The target was the beta-lactamase-inhibitor-like PepSY-like domain-containing protein from Arcobacteraceae.

Target sequence: MKKQILSATILALILLGCSDPKAATKENFEPVINKYLSENKDIFSCSYLGNNFPFVDNTGLRKKHLQKYVDLGLITEETEVKMHKGAFMGQDIKVEINTYDLTELGKEHYKNEQFCFGEPKVKQIIGFTEPVDFVGQKVTEVDYELKLENLPNWYKIDTTKNKKIVLKLSDDGWVILK

Starting minibinder sequence: MTLQQTLAALQKAMSMPLEEKKLILRIALIAMGLEDDNSDAGGDDADDDEVMRRMRMLMRRIRRMMQ

Backbone model:
């Protein structure tokens, strides 16, 4: 009698775990977002640099973006400061010249003018808007953290990014708006 | 989703609370191909007047496209 009652209670709790696919919940949103991420992996895992190595940057515009790859040991940075006498309104100016080249590790991973590491996944869902009706369909905006998984052991930089994405409720559950 | 449906949704949203206005405006922009569905989660600090101005501008643009 008590053993049968306990078993029925456990079974009822398992059945309560079966969710409505149309409910606005983190459990329903996460697989949808993960599917989107997996189908668009390169957008999140790859950084297209668009250059051959070595290359010279005399503008400083690439420095902030490339610092990550210097820090990871994928490229080297060699900085030279030159003085251009009388180059601007009769004044001497300093020009910082940065030369970048692949390390041996960088050569191993640099293909098609890009570095690609890891696989994008939902780290956690932060929250979502209360769904609203838009043209007869429920729509929500989901705030989430993206992370890269399956990174090499030497990849020591935090990959968490804060993202938002709009989902709509279709007949079979939640889908990407577009 | 038609331009007429999008216009009607924007008109209805003008009377909604600010956060719902922001969401409807964003949905309309995505539907028209003017914003990406998935984007960086930057704070949107626009106040009600700014959001309503953006919504009016978008509605004006839609009306021109329907001519």
């Amino acid at each position: 009698m008590k053993k049968q009652i306990l078993s029925a209670t456990i079974l009822a709790l398992i059945l309560l775990g079966c969710s409505d696919p149309k409910a606005a919940t983190k459990e329903n949103f996460e697989p949808v977002i993960n599917k989107y991420l997996s189908e668009n992996k390169d957008i999140f895992s790859c950084s297209y640099l668009g250059n051959n190595f070595p290359f010279v940057d005399n503008t400083g515009l690439r420095k902030k973006h490339l610092q990550k790859y210097v820090d990871l040991g994928l490229i080297t940075e060699e900085t030279e400061v030159k003085m251009h006498k009388g180059a601007f309104m009769g004044q001497d100016i300093k020009v910082e010249i940065n030369t970048y080249d692949l390390t041996e590790l960088g050569k191993e991973h640099y293909k098609n003018e890009q570095f690609c590491f890891g696989e994008p996944k939902v780290k956690q869902i932060i929250g979502f808007t209360e769904p609203v009706d838009f043209v007869g369909q429920k729509v929500t905006e989901v705030d989430y953290e993206l992370k890269l998984e399956n990174l090499p052991n030497w990849y020591k930089i935090d990959t968490t990014k804060n993202k938002k994405i709009v989902l709509k409720l279709s007949d079979d559950g939640w889908v990407i708006l577009k | 989703m038609t331009l007429q449906q999008t216009l009607a949704a924007l008109q209805k949203a003008m009377s909604m609370p600010l956060e719902e206005k922001k969401l409807i405006l964003r949905i309309a922009l995505i539907a028209m191909g003017l914003e990406d569905d998935n984007s960086d989660a930057g704070g949107d600090d626009a106040d009600d007047d700014e959001v309503m101005r953006r919504m009016r501008m978008l509605m004006r643009r839609i009306r021109r496209m329907m001519q």

All structures and binding outcomes described here were computed predictions, and none was measured in an experiment.

## Candidate 1: D37→W

The substitution D37→W, in a binder loop, came out behind the starting design in the prediction. The aspartate had hydrogen-bonded to the backbone of target residues V166, L177 and K178 while resting against V166 and I176. The tryptophan variant could not be placed reliably on the target, so a poor fit for the bulky ring was only a guess. The starting sequence remained the working design.

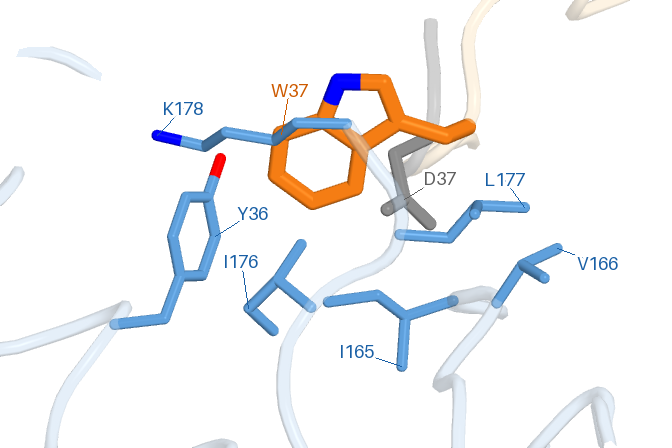
D37→W near target residues Y36, I165, V166, I176, L177 and K178, with the old side chain in gray, the new one in orange and the target's residues in blue. These views use one predicted model apiece and draw its polar contacts as dashes; some don't hold up in repeat predictions, and the text doesn't count them.

## Candidate 2: D37→A

At the same loop position, D37→A was predicted to boost binding greatly. Alanine gave up the aspartate's contacts, and its main chain formed a hydrogen bond with the main chain of target V166, in a strand. A carboxylate is costly to strip of water, and a small neutral residue may have avoided that cost while letting the backbones pair. D37→A went into the working design.

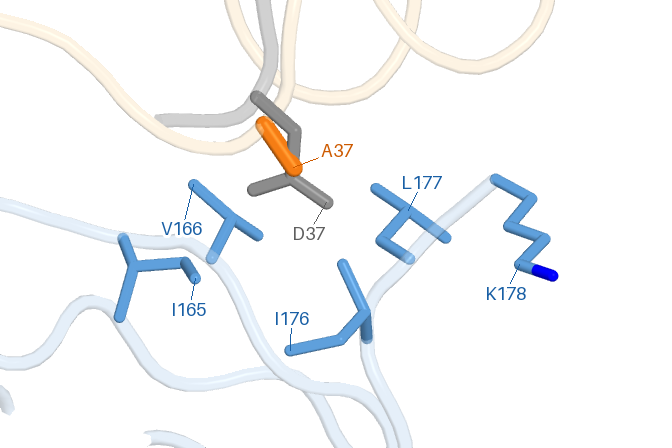
D37→A beside target residues I165, V166, I176, L177 and K178.

## Candidate 3: N38→V

With N38→V, in the binder's short strand, the modelled interface deteriorated sharply. Asparagine had lain against target Y36 and I165 and made a hydrogen bond to target Y144. Valine generally suits strands, but its side chain cannot hydrogen-bond. Losing the link to Y144 was a plausible cause, although the variant's placement was too uncertain to confirm it. N38 was kept.

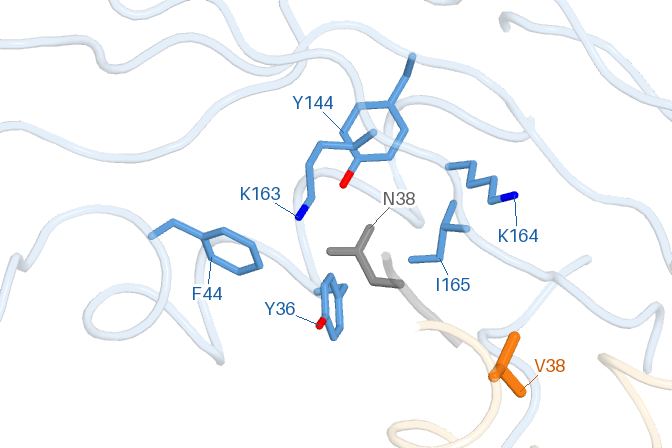
N38→V, overlaid on the earlier design's pose, among target residues Y36, F44, Y144 and I165.

## Candidate 4: I27→W

I27→W, in the binder's second helix, was predicted to bind worse than the working design. Isoleucine had fitted against a hydrophobic patch formed by target F134, V139 and L177. Tryptophan kept L177 and reached target V135, but left F134 and V139.

Other contacts shifted too. Binder M16 gained target F134 and binder L23 gained target V139 and T140, while binder M1 and Q5 lost target F134 and V135, respectively. This suggested that the ring was too large to fit without rearranging its surroundings, and the substitution was dropped.

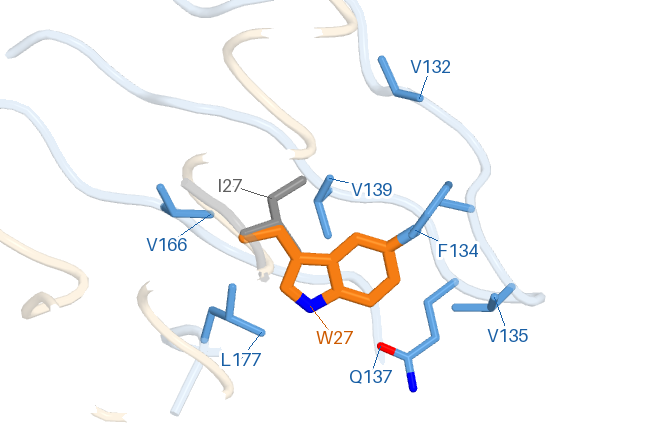
I27→W with target residues including F134, V135, V139 and L177.

## Candidate 5: R26→Y

Next door in the same helix, R26→Y was predicted to be strongly deleterious. Arginine had formed a salt bridge with target E141 and leaned on target V166. Tyrosine still touched V166 and added target K164, and binder L23 came against target E141, but the salt bridge was gone. The extra packing apparently could not replace a positive charge facing the glutamate, so R26 stayed.

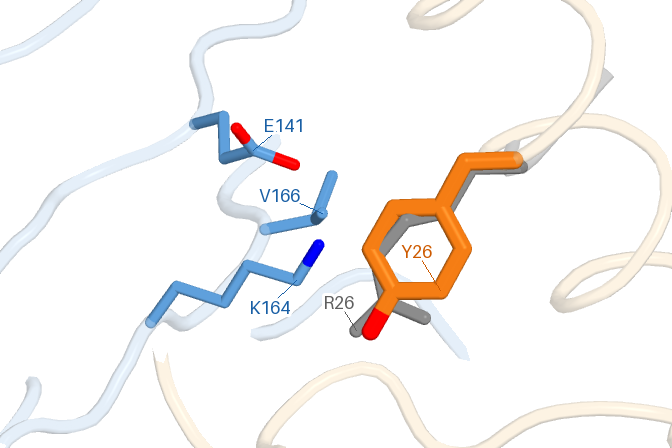
R26→Y opposite target residues E141, K164 and V166.

## Candidate 6: M1→V

M1→V, at the binder's N-terminus, came out ahead in the prediction. Methionine and valine both contacted target F134 and V135, so the contacts did not explain the gain. One possibility was that a shorter, less flexible side chain gave up less freedom on settling against this hydrophobic surface. The working design now carried V1 along with A37.

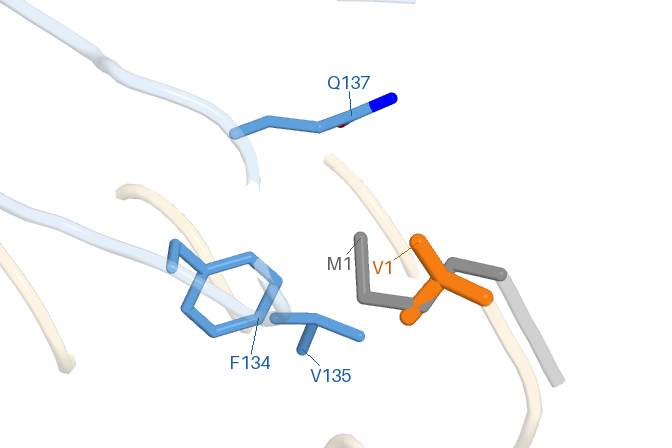
M1→V next to target residues F134, V135 and Q137.

## Candidate 7: T6→I

In the binder's first helix, T6→I was predicted to be neutral. Threonine had only grazed target F134, and isoleucine did no more. The position probably lay too far toward the rim of the interface for added hydrophobicity to matter. The working design kept T6.

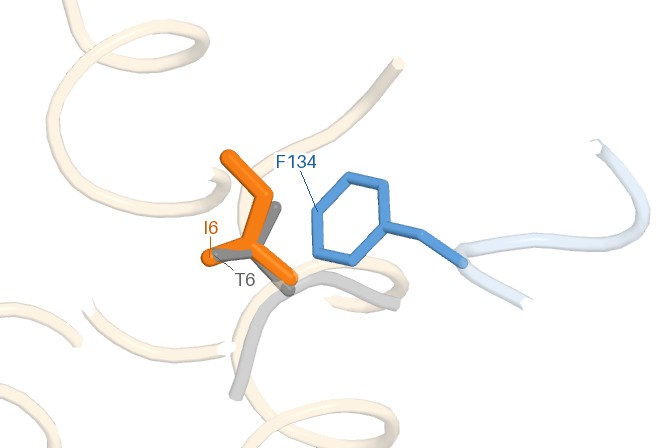
T6→I shown with target residue F134.

## Candidate 8: A37→W

A37→W, back in the binder's loop, came out far behind the working design in the prediction. Tryptophan retained the main-chain hydrogen bond to target V166 and spread across target I165, I176, L177 and K178. Binder E20 gained contact with target V132 and binder N38 hydrogen-bonded to target Y36, while binder I30 lost target L177.

This was the same sequence as candidate 1, which had given no reliable placement, so these details deserved caution. With alanine ahead of both aspartate and tryptophan, the site seemed to prefer a small residue even when a larger one touched more of the target. A37 stayed.

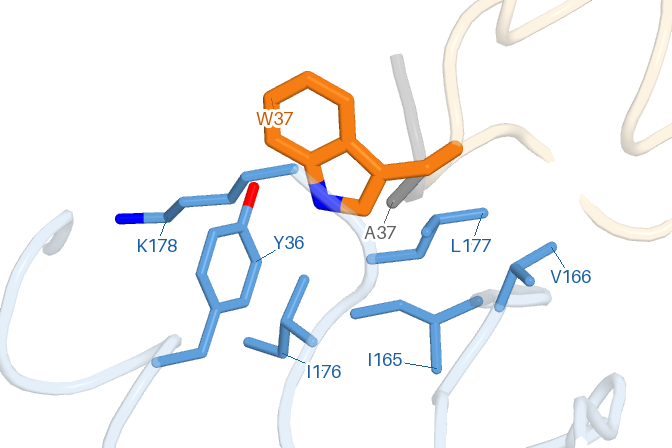
A37→W among target residues Y36, I165, V166, I176, L177 and K178.

## Candidate 9: D40→Y

D40→Y, in the binder's strand, was predicted to diminish binding. Aspartate had made a salt bridge with target K163, whereas tyrosine only brushed target N162, K163 and K164. This polar, lysine-bearing stretch suited an acidic partner, and the aromatic ring seemed to offer little in exchange for the lost charge. It was not carried forward.

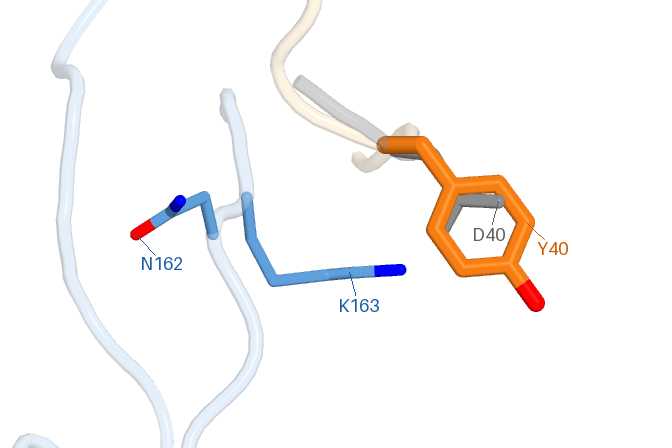
D40→Y beside target residues N162 and K163.

## Candidate 10: D40→T

The candidate with D40→T was predicted to bind worse than the working design. Threonine is small, polar and comfortable in strands, yet it too lost the salt bridge and made only glancing contact with target N162, K163 and K164. Since two very different neutral residues had both fallen behind, the negative charge was the likely asset. D40 was retained.

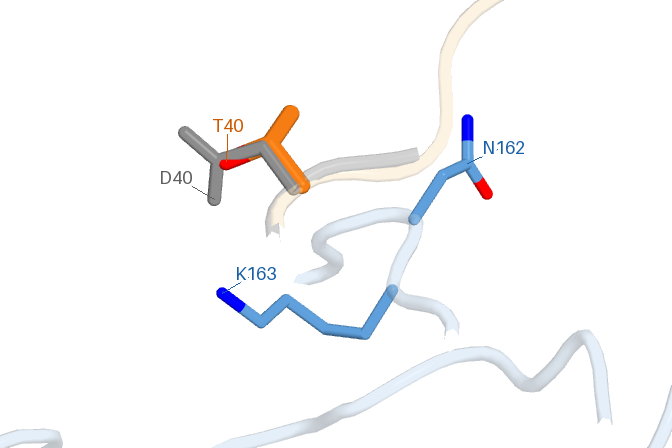
D40→T alongside target residues N162 and K163.

## Candidate 11: G42→E

G42→E, in the loop after the binder's strand, came out about level in the prediction. Glycine had been at the very edge of contact with target K164, and so was glutamate, which formed no salt bridge. Merely placing an acid in the neighborhood of a lysine was apparently not enough. G42 remained.

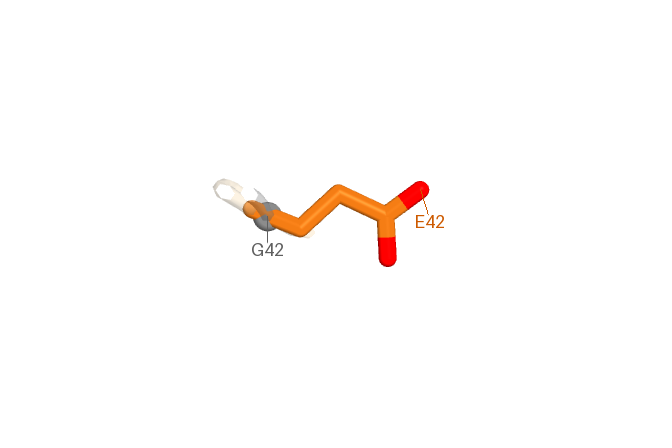
G42→E, with no target residue near enough to be drawn.

## Candidate 12: M32→A

With M32→A, in the binder's second helix, the modelled interface neither improved nor deteriorated appreciably. Neither residue made consistent contact with the target. Binder A31 newly touched target F134, without evident benefit. The methionine seemed to contribute little to the interface, and the working design was left as it was.

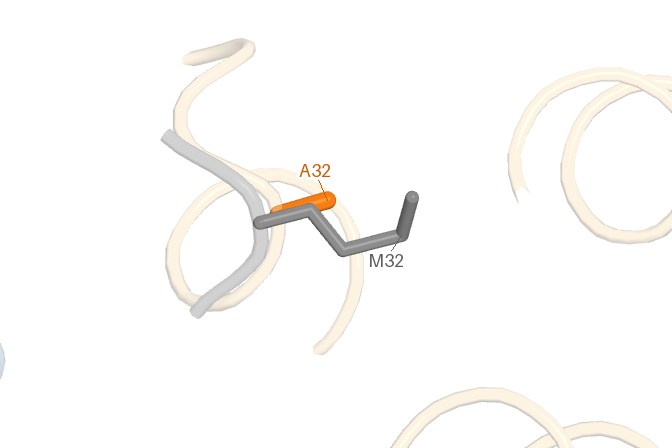
M32→A, with no target residue within drawing range.

## Candidate 13: I27→T

I27→T, in the binder's second helix, was predicted to be beneficial. Threonine kept the isoleucine's contacts with target F134, V139 and L177. Nearby, binder E20 gained target V132, and binder L23 left target T129 for V139 and T140.

Threonine is branched like isoleucine but smaller, which may have let the helix settle more comfortably. No hydrogen bond to the target appeared, so size was an easier explanation than polarity. Tryptophan at this position had brought the same new L23 contacts, but without holding on to F134 and V139 itself. T27 joined V1 and A37 in the working design.

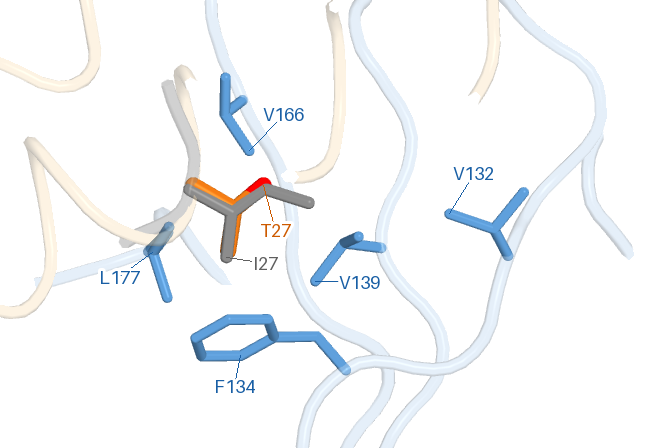
I27→T facing target residues V132, F134, V139, V166 and L177.

## Candidate 14: I30→V

About a turn further along that helix, I30→V left predicted binding essentially unchanged. Isoleucine had touched target V166 and L177, and the shorter valine reached only L177. The contact with V166 thus seemed dispensable from this position. With nothing gained, I30 was kept.

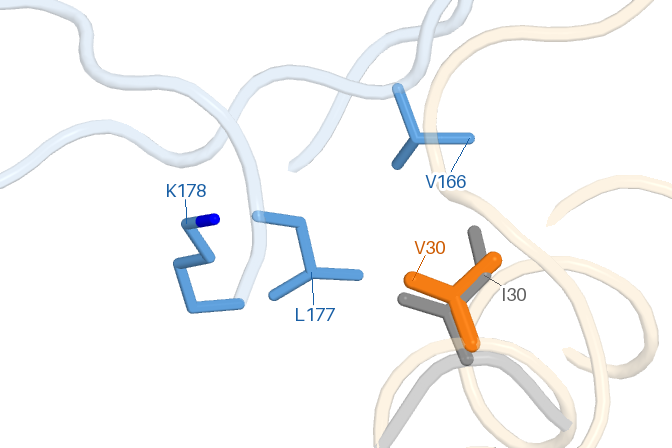
I30→V near target residues V166, L177 and K178.

## Candidate 15: A9→L

A9→L, in the binder's first helix, came out behind in the prediction. Leucine lay against target F134 as alanine had, but binder V1 lost F134 and binder I24 lost target V132. A new salt bridge between binder D44 and target K164 did not make up the difference. The larger side chain probably displaced other residues gathered around the phenylalanine, and A9 stayed.

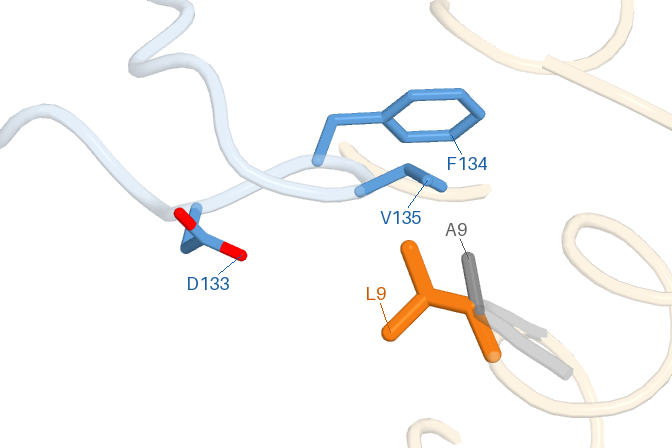
A9→L next to target residues D133, F134 and V135.

## The resulting design

The best design overall combined M1→V, I27→T and D37→A. It was predicted to bind far better than the starting design, and its interface was modelled with confidence.

Final sequence: VTLQQTLAALQKAMSMPLEEKKLILRTALIAMGLEDANSDAGGDDADDDEVMRRMRMLMRRIRRMMQ

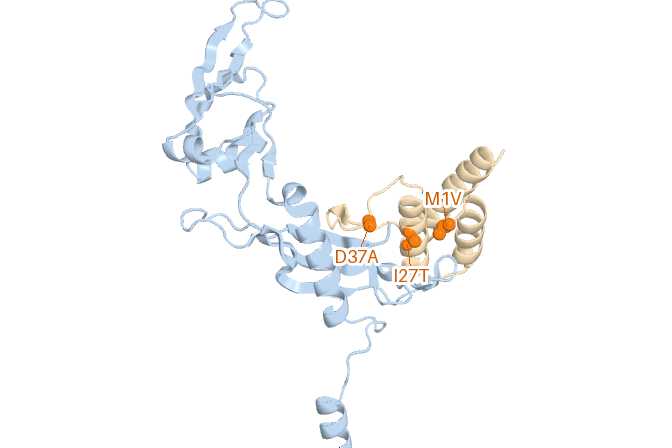
The whole final complex, with the target in pale blue, the binder in pale orange and the side chains that differ from the start as orange spheres.

## What this target wanted from a binder

The predictions favored compact side chains around the target's hydrophobic surface at V132, F134, V135, V139 and L177. On the binder, that meant valine at position 1, alanine at 9 and threonine at 27. Binder L23 and I24 also covered this surface but were never varied, and position 30 accepted either isoleucine or valine.

Along the target strand from N162 to V166, the modelled binder paired its backbone through A37, S39 and A41, with a small neutral residue strongly preferred at 37. The predictions also favored keeping specific polar partners on the binder: N38 for target Y144, a positive R26 for target E141 and a negative D40 for target K163.

Substitutions at the peripheral binder positions 6, 32 and 42 made little predicted difference. The changes to avoid were added bulk at 9, 27 or 37 and loss of the hydrogen bond at 38 or the salt bridges at 26 and 40, even where the replacement brought new contacts.